# Designing a minibinder against MazF

The site on the mRNA interferase MazF from Epsilonproteobacteria poses a mixed chemical problem. Hydrophobic side chains lie among charged residues and exposed backbone, so a binder must cover nonpolar surface without leaving polar groups short of partners.

Target sequence: MEEVNPFDQWNKIKKSTNKKNYPLHFKEREIYYIRIGKNIGYEQNGKGDFFLRPVLILRKFNRFFFIGIPLTSQAKDDIFHYKFSFKENKESYAVLSQIRAFDANRLERKIGKMSNNDFIELKERIKELLKL

Starting design, a 65-residue minibinder: MRKMTAKERKALEELKAILKRYVETLARQRERLRREEGKSEAELSEIFGDSSDAYAPLDEILKNN

Predicted structure:
Amino acid sequence: MEEVNPFDQWNKIKKSTNKKNYPLHFKEREIYYIRIGKNIGYEQNGKGDFFLRPVLILRKFNRFFFIGIPLTSQAKDDIFHYKFSFKENKESYAVLSQIRAFDANRLERKIGKMSNNDFIELKERIKELLKL
Amino acid sequence: MRKMTAKERKALEELKAILKRYVETLARQRERLRREEGKSEAELSEIFGDSSDAYAPLDEILKNN
């Protein structure tokens, strides 16, 4: 519900990002921990606190903006979760029901990359979900 | 304050349309799970989160550019 002051906030975000993380290099299929603060939903958090959550880069629009898919380690077997692995001996689930746009300033650090085969299959699963 | 190229604006509009369809699809699935499978609000929130505003950042960019 934080319908922020979009004009001033967008300008400040662009300037701050250029100063702090210039150049910021991230690519599709990469997986990052992302800073999550004041979010609504499953990533509940208190004011002033934040958490790190892994997010897959689904589509990079530009260096400031991308579409991402949060990951969970909690096993789920339904149409809303895509099971894959990018670390040895660890299964991850892309939460297809929680895709959203992200400000790239939230990117904390890269932790891996989804295989090309999984990325192709993931996008097919998203297309099938959109048919519903 | 229009900083976007015409190409960038078109791409962002297309992305927003896709995300809007995605949100609408999820809303139907959320209701189906509630009605047909009897899922609680807690279960639905675990699946869908509160991301009904999946495209809100795009709206801000488009409105201000």

The binder's helix 1 runs from target F61, past the L96–I99 loop, to F80. Helix 2 meets the same loop, and helix 3 lies against target F65 and A101. All structures and binding effects here are computed, not observed. Each variant is made from the template, meaning the best design so far.

## M4L and L15W

Binder M4, in a loop, has no stable contact, while L15 in helix 1 touches target I67. The pair of substitutions is predicted to strengthen binding, and both enter the template.

W15 spreads across target L58, R59, F61 and I67, whereas L4 only grazes N62 and F65. Binder E8 also gains a hydrogen bond to target N62, and binder D53 a salt bridge to R100. The broad indole probably covers this patch better, though its contribution is not isolated.

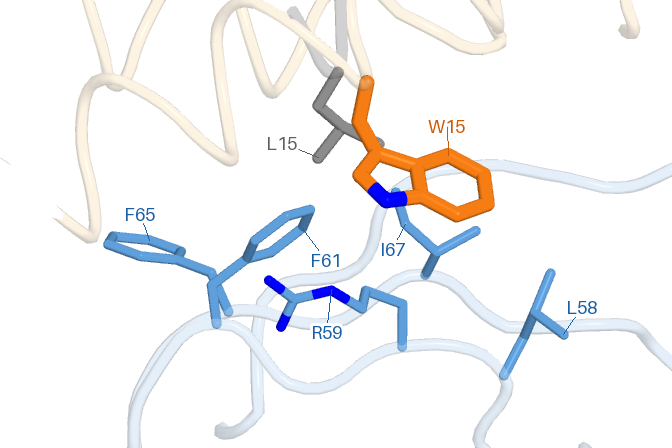
L15W beside target L58, R59, F61 and I67, with the old side chain gray, the new one orange and target residues blue. These views use one predicted model apiece and draw its polar contacts as dashes; the discussion ignores those that don't recur across predictions.

## M1L and W15V

Binder M1 brushes target F64, and W15 covers the patch around F61. My guess from the modelling is that these substitutions greatly weaken binding, so the template stands.

L1 behaves like methionine, but V15 reaches only target I67, and binder R28 loses its hydrogen bond to L132. Lost coverage at position 15 is the likeliest cause.

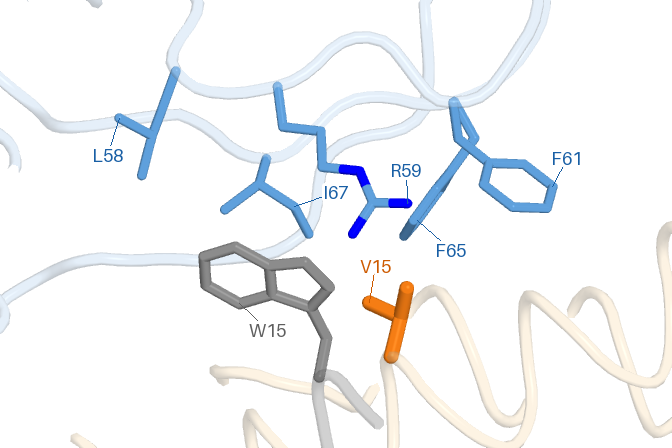
W15V beside target L58, R59, F61 and I67.

## W15F and Y22D

Binder W15 changes along with Y22 in helix 1, which hydrogen-bonds to the backbone of target L96–I99. In prediction, this variant looks like a far worse binder than the template.

No reliable bound arrangement emerges. Aspartate is probably too short to replace tyrosine and would bury a charge, although the smaller ring at position 15 may also matter.

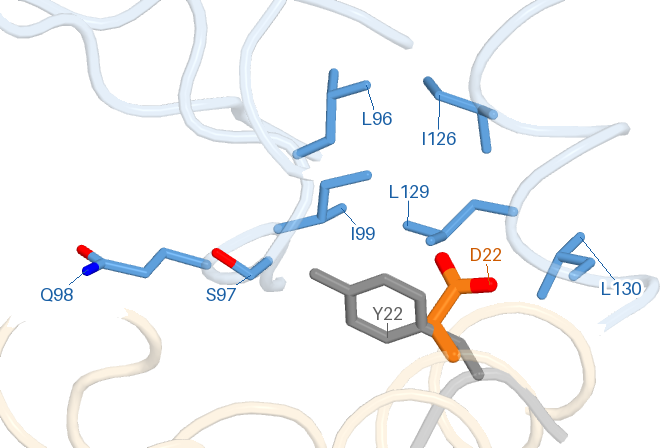
Y22D laid onto the template's pose, near target L96–I99 and L130.

## E8F and R21A

In helix 1, E8 hydrogen-bonds to target N62, and R21 lightly contacts target L130. The predicted effect on binding is strongly negative.

The binder cannot be placed with confidence. Phenylalanine cannot supply glutamate's hydrogen bond, but either substitution could be responsible.

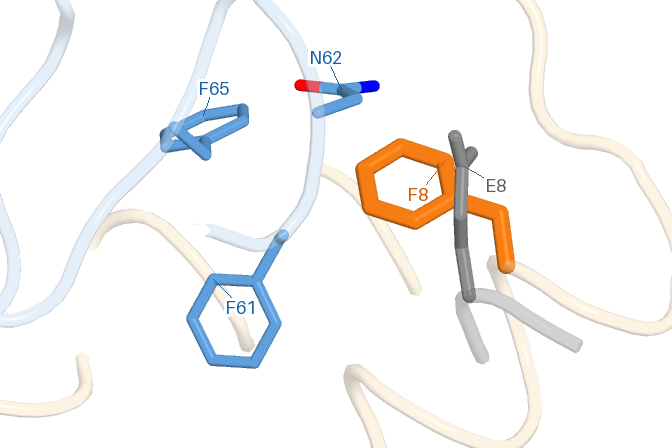
E8F near target F61, N62 and F65.

## W15M and D53W

Binder W15 spans target L58, R59, F61 and I67, while D53 in helix 3 pairs with target R100. These substitutions are expected to weaken binding to the target.

M15 keeps all but target L58, and W53 trades the salt bridge for a glancing contact. Either loss could explain the decline.

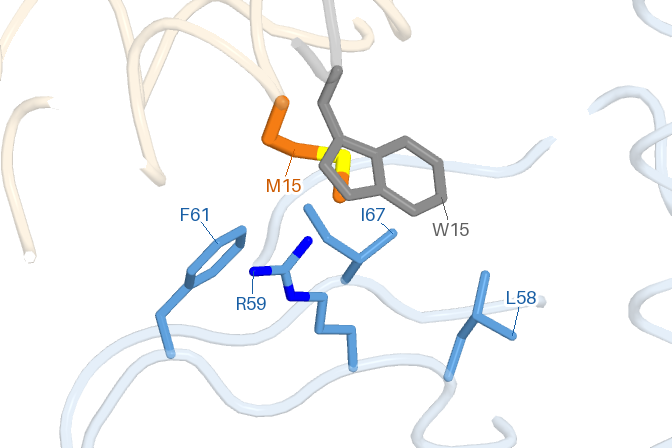
W15M against target L58, R59, F61 and I67.

## E8N and F48H

Binder E8 bonds to target N62, and F48 in helix 2 rests against target F80 and S97. My guess, based on prediction, is that the pair weakens binding severely.

The model finds no dependable complex. Asparagine shortens the reach of position 8, and histidine makes a hydrophobic contact more polar; both are plausible costs.

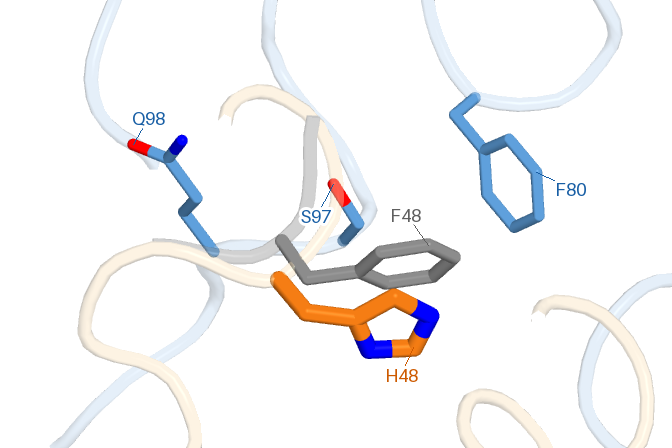
F48H beside target F80, S97 and Q98.

## A11D and P57Y

A11 in helix 1 touches target F61, and P57 in helix 3 touches target A101. The modelled variant looks like a better binder than the template, and both substitutions are carried forward.

D11 adds a salt bridge to target R59. Y57 keeps target A101, reaches F65 and hydrogen-bonds to the D103 backbone. Removing proline may also steady the helix. Together these gains appear to outweigh the loss of binder D53's salt bridge and A54's backbone hydrogen bond.

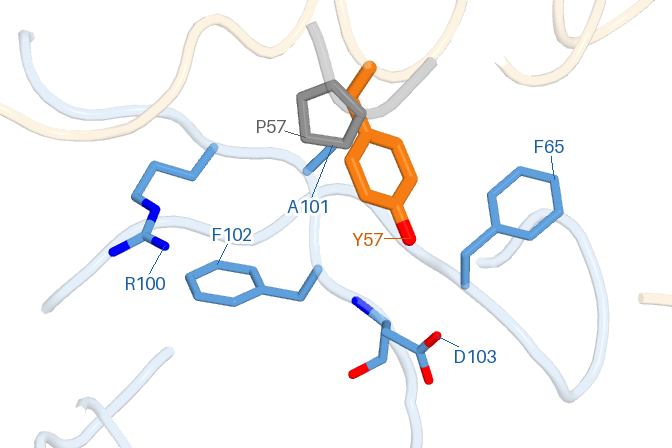
P57Y near target F65, A101 and D103.

## D11A and S52D

Binder D11 pairs with target R59, while S52 in helix 3 skims target R100. The computed effect on binding is about neutral, and the template is retained.

A11 still touches target F61 but forms no salt bridge, and D52 has no lasting contact. Unless the two effects cancel, this suggests that Y57 supplies most of the preceding gain.

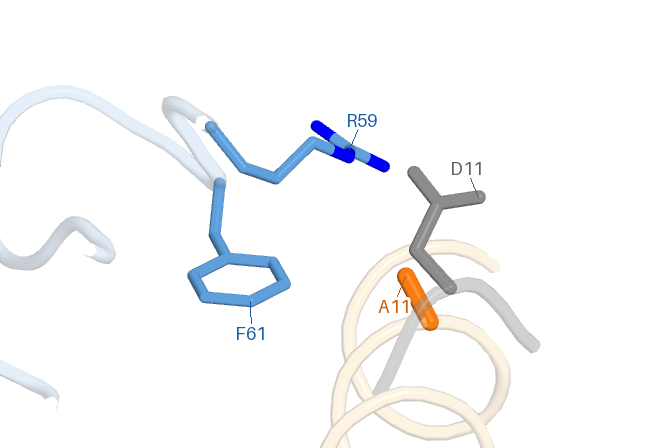
D11A beside target R59 and F61.

## L33V and F48W

Binder L33 in helix 1 and F48 both lean on target F80, and F48 also meets S97. The substitutions are predicted to weaken binding.

Both new residues keep target F80, but W48 loses S97. The indole may fit poorly here, or the shorter, branched valine may support the helix less well.

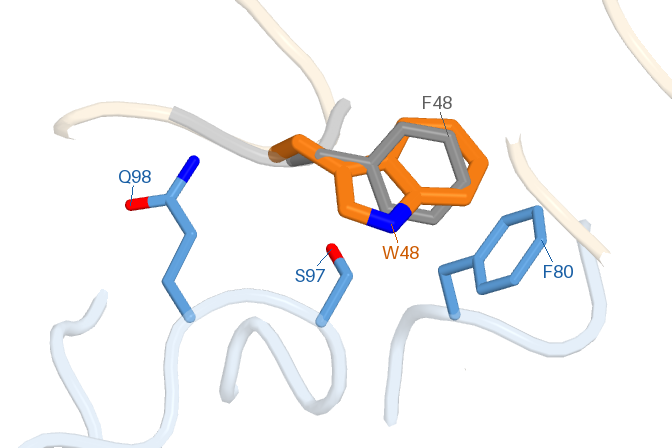
F48W beside target F80, S97 and Q98.

## F48N and A54E

Binder F48 contacts target F80 and S97, while A54 in helix 3 sits against target R100 and A101. From the computation, my guess is that this pair weakens binding greatly.

No trustworthy pose results. Asparagine removes aromatic surface, and glutamate may be too large for alanine's space despite the nearby arginine.

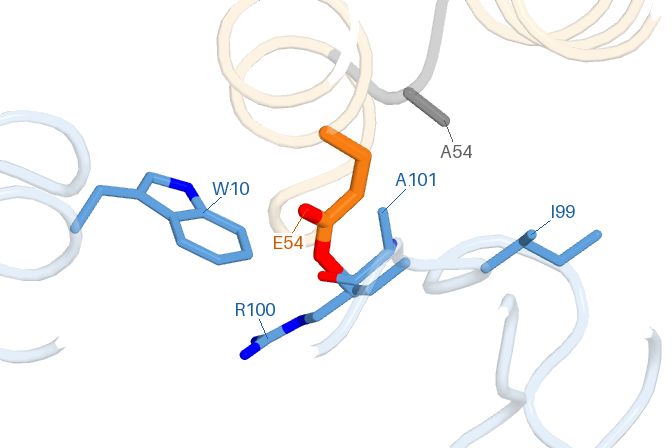
A54E near target W10, I99, R100 and A101.

## L12W

L12 in helix 1 nestles against target F61 and F65. As modelled, the L12W variant looks like a much worse binder than the template.

W12 touches the same rings, but binder T25 loses its hydrogen bond to target L130, and binder A54 and L58 lose contacts too. The extra bulk probably pushes the helices out of position.

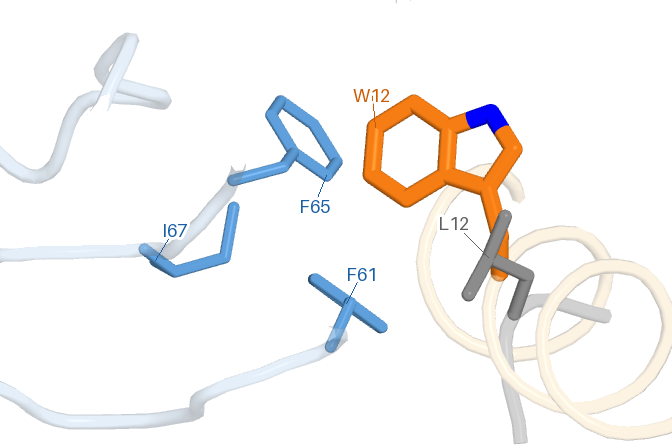
L12W against target F61, F65 and I67.

## G49S

Binder G49, in the loop after helix 2, grazes target Q98. The predicted effect of G49S is roughly neutral, so it is not kept.

Serine only brushes target S97 and Q98, apparently adding little.

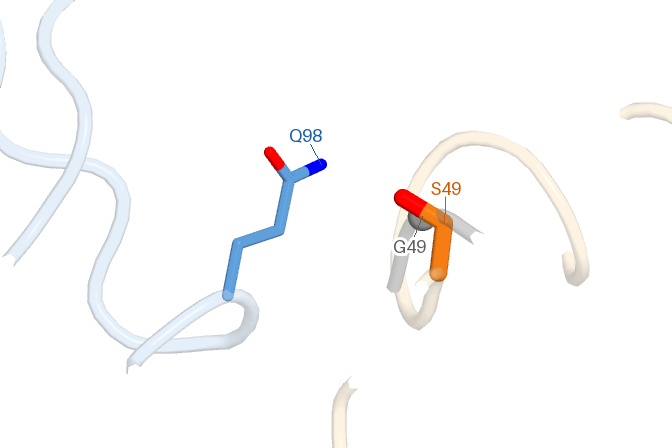
G49S near target Q98.

## E8R and Y22S

Binder E8 bonds to target N62, while Y22 engages the target's L96–I99 backbone and L130. These substitutions are expected to weaken binding sharply.

The bound position becomes uncertain. Serine retains a hydroxyl but lacks tyrosine's reach and ring, and the charge reversal at position 8 may add to the cost.

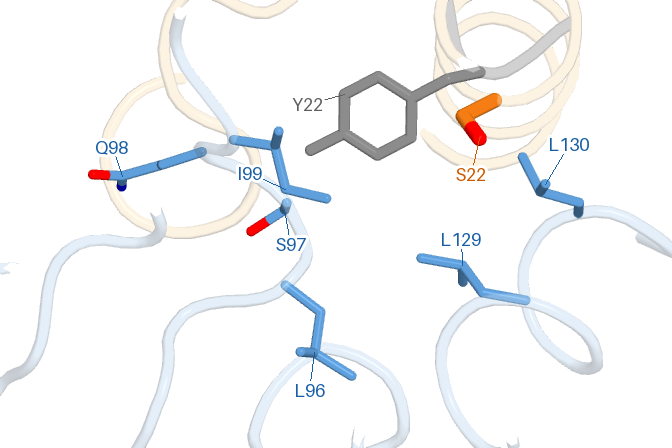
Y22S laid onto the template's pose, near target L96–I99 and L130.

## E46T

E46 in helix 2 hydrogen-bonds through its backbone to target Q98. My guess from the prediction is that E46T strengthens binding, and it joins the template.

T46 makes the same backbone bond, so the contacts do not explain the gain.

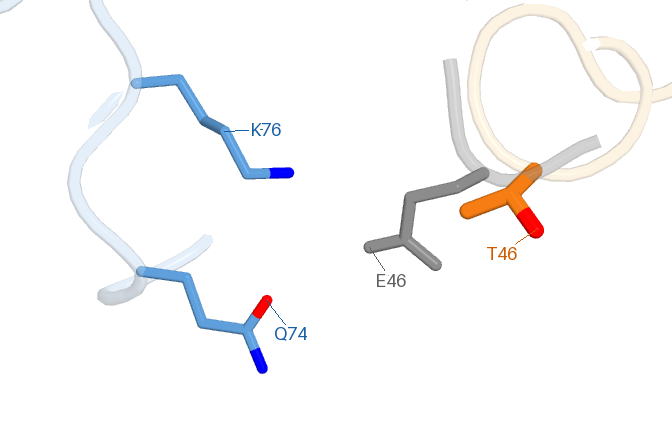
E46T near target Q74 and K76.

## T25L and I61W

T25 in helix 1 hydrogen-bonds to the target's L130 backbone and touches L132, while I61 in helix 3 meets target F65. The computed variant looks like a far worse binder than the template.

L25 contacts target L129, L130 and L132 but loses the hydrogen bond, and W61 still meets only F65. Binder R28 and Y57 also lose their bonds to target backbone. Added hydrophobic bulk seems a poor exchange for these polar contacts.

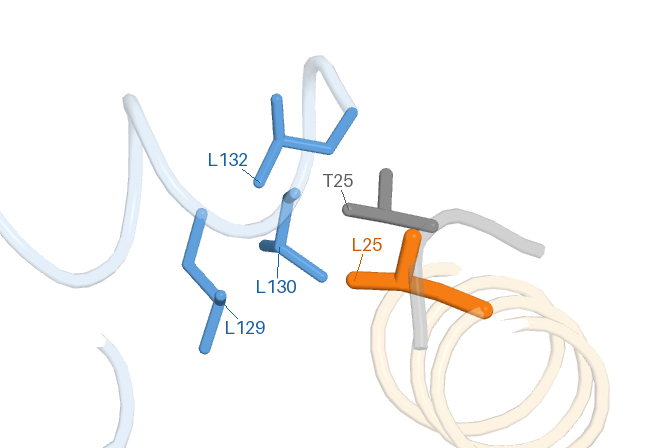
T25L beside target L129, L130 and L132.

## L12S and G49A

Binder L12 lies against target F61 and F65, whereas G49 has no persistent contact in this template. The predicted effect on binding is strongly negative.

No convincing complex forms. Since position 49 tolerates serine, losing leucine's hydrophobic contact is the more likely cause.

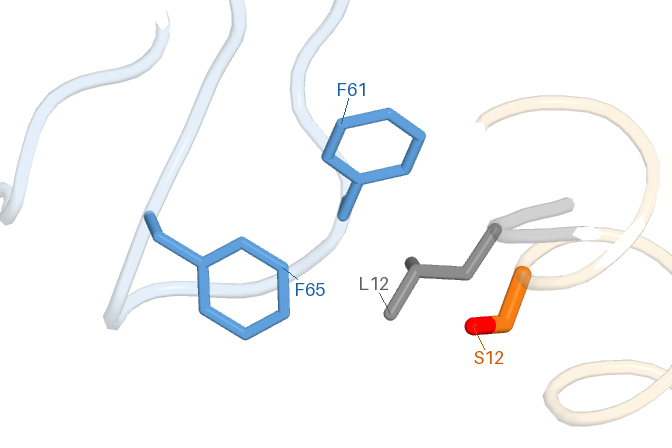
L12S laid onto the template's pose, near target F61 and F65.

## The resulting design

The best design overall carries M4L, A11D, L15W, E46T and P57Y. It is predicted to bind far better than the start, with a confidently modelled interface.

Final sequence: MRKLTAKERKDLEEWKAILKRYVETLARQRERLRREEGKSEAELSTIFGDSSDAYAYLDEILKNN

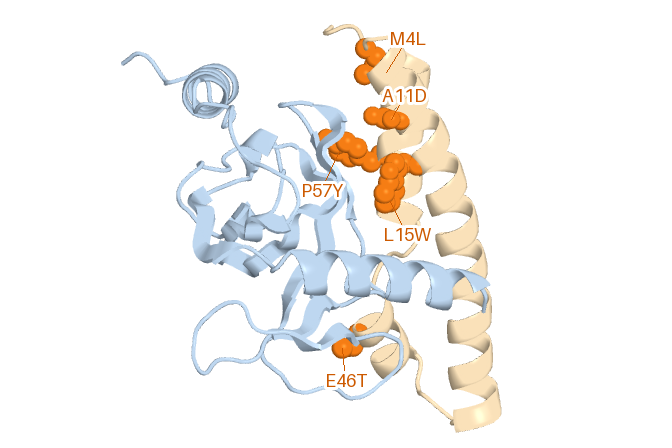
The final complex, with MazF pale blue, the binder pale orange and side chains that differ from the start as orange spheres.

## What MazF wants from a binder

The predictions favor hydrophobic side chains sized to their sites: broad W15 over target L58, R59, F61 and I67, medium-sized L12 against target F61 and F65, and F48 against target F80 and S97.

They also favor hydrogen bonds to target backbone, from binder Y22 to the L96–I99 loop, Y57 to D103, and T25 and R28 to the C-terminal end. Threonine is preferred to glutamate at binder position 46, and E8 is prudent to keep, while D11's salt bridge appears optional. Most of these preferences rest on paired substitutions and remain inferences.

The predictions argue against shrinking binder positions 15 or 22, making 12 or 48 polar, and adding bulk where a side chain already fits, most clearly tryptophan at position 12.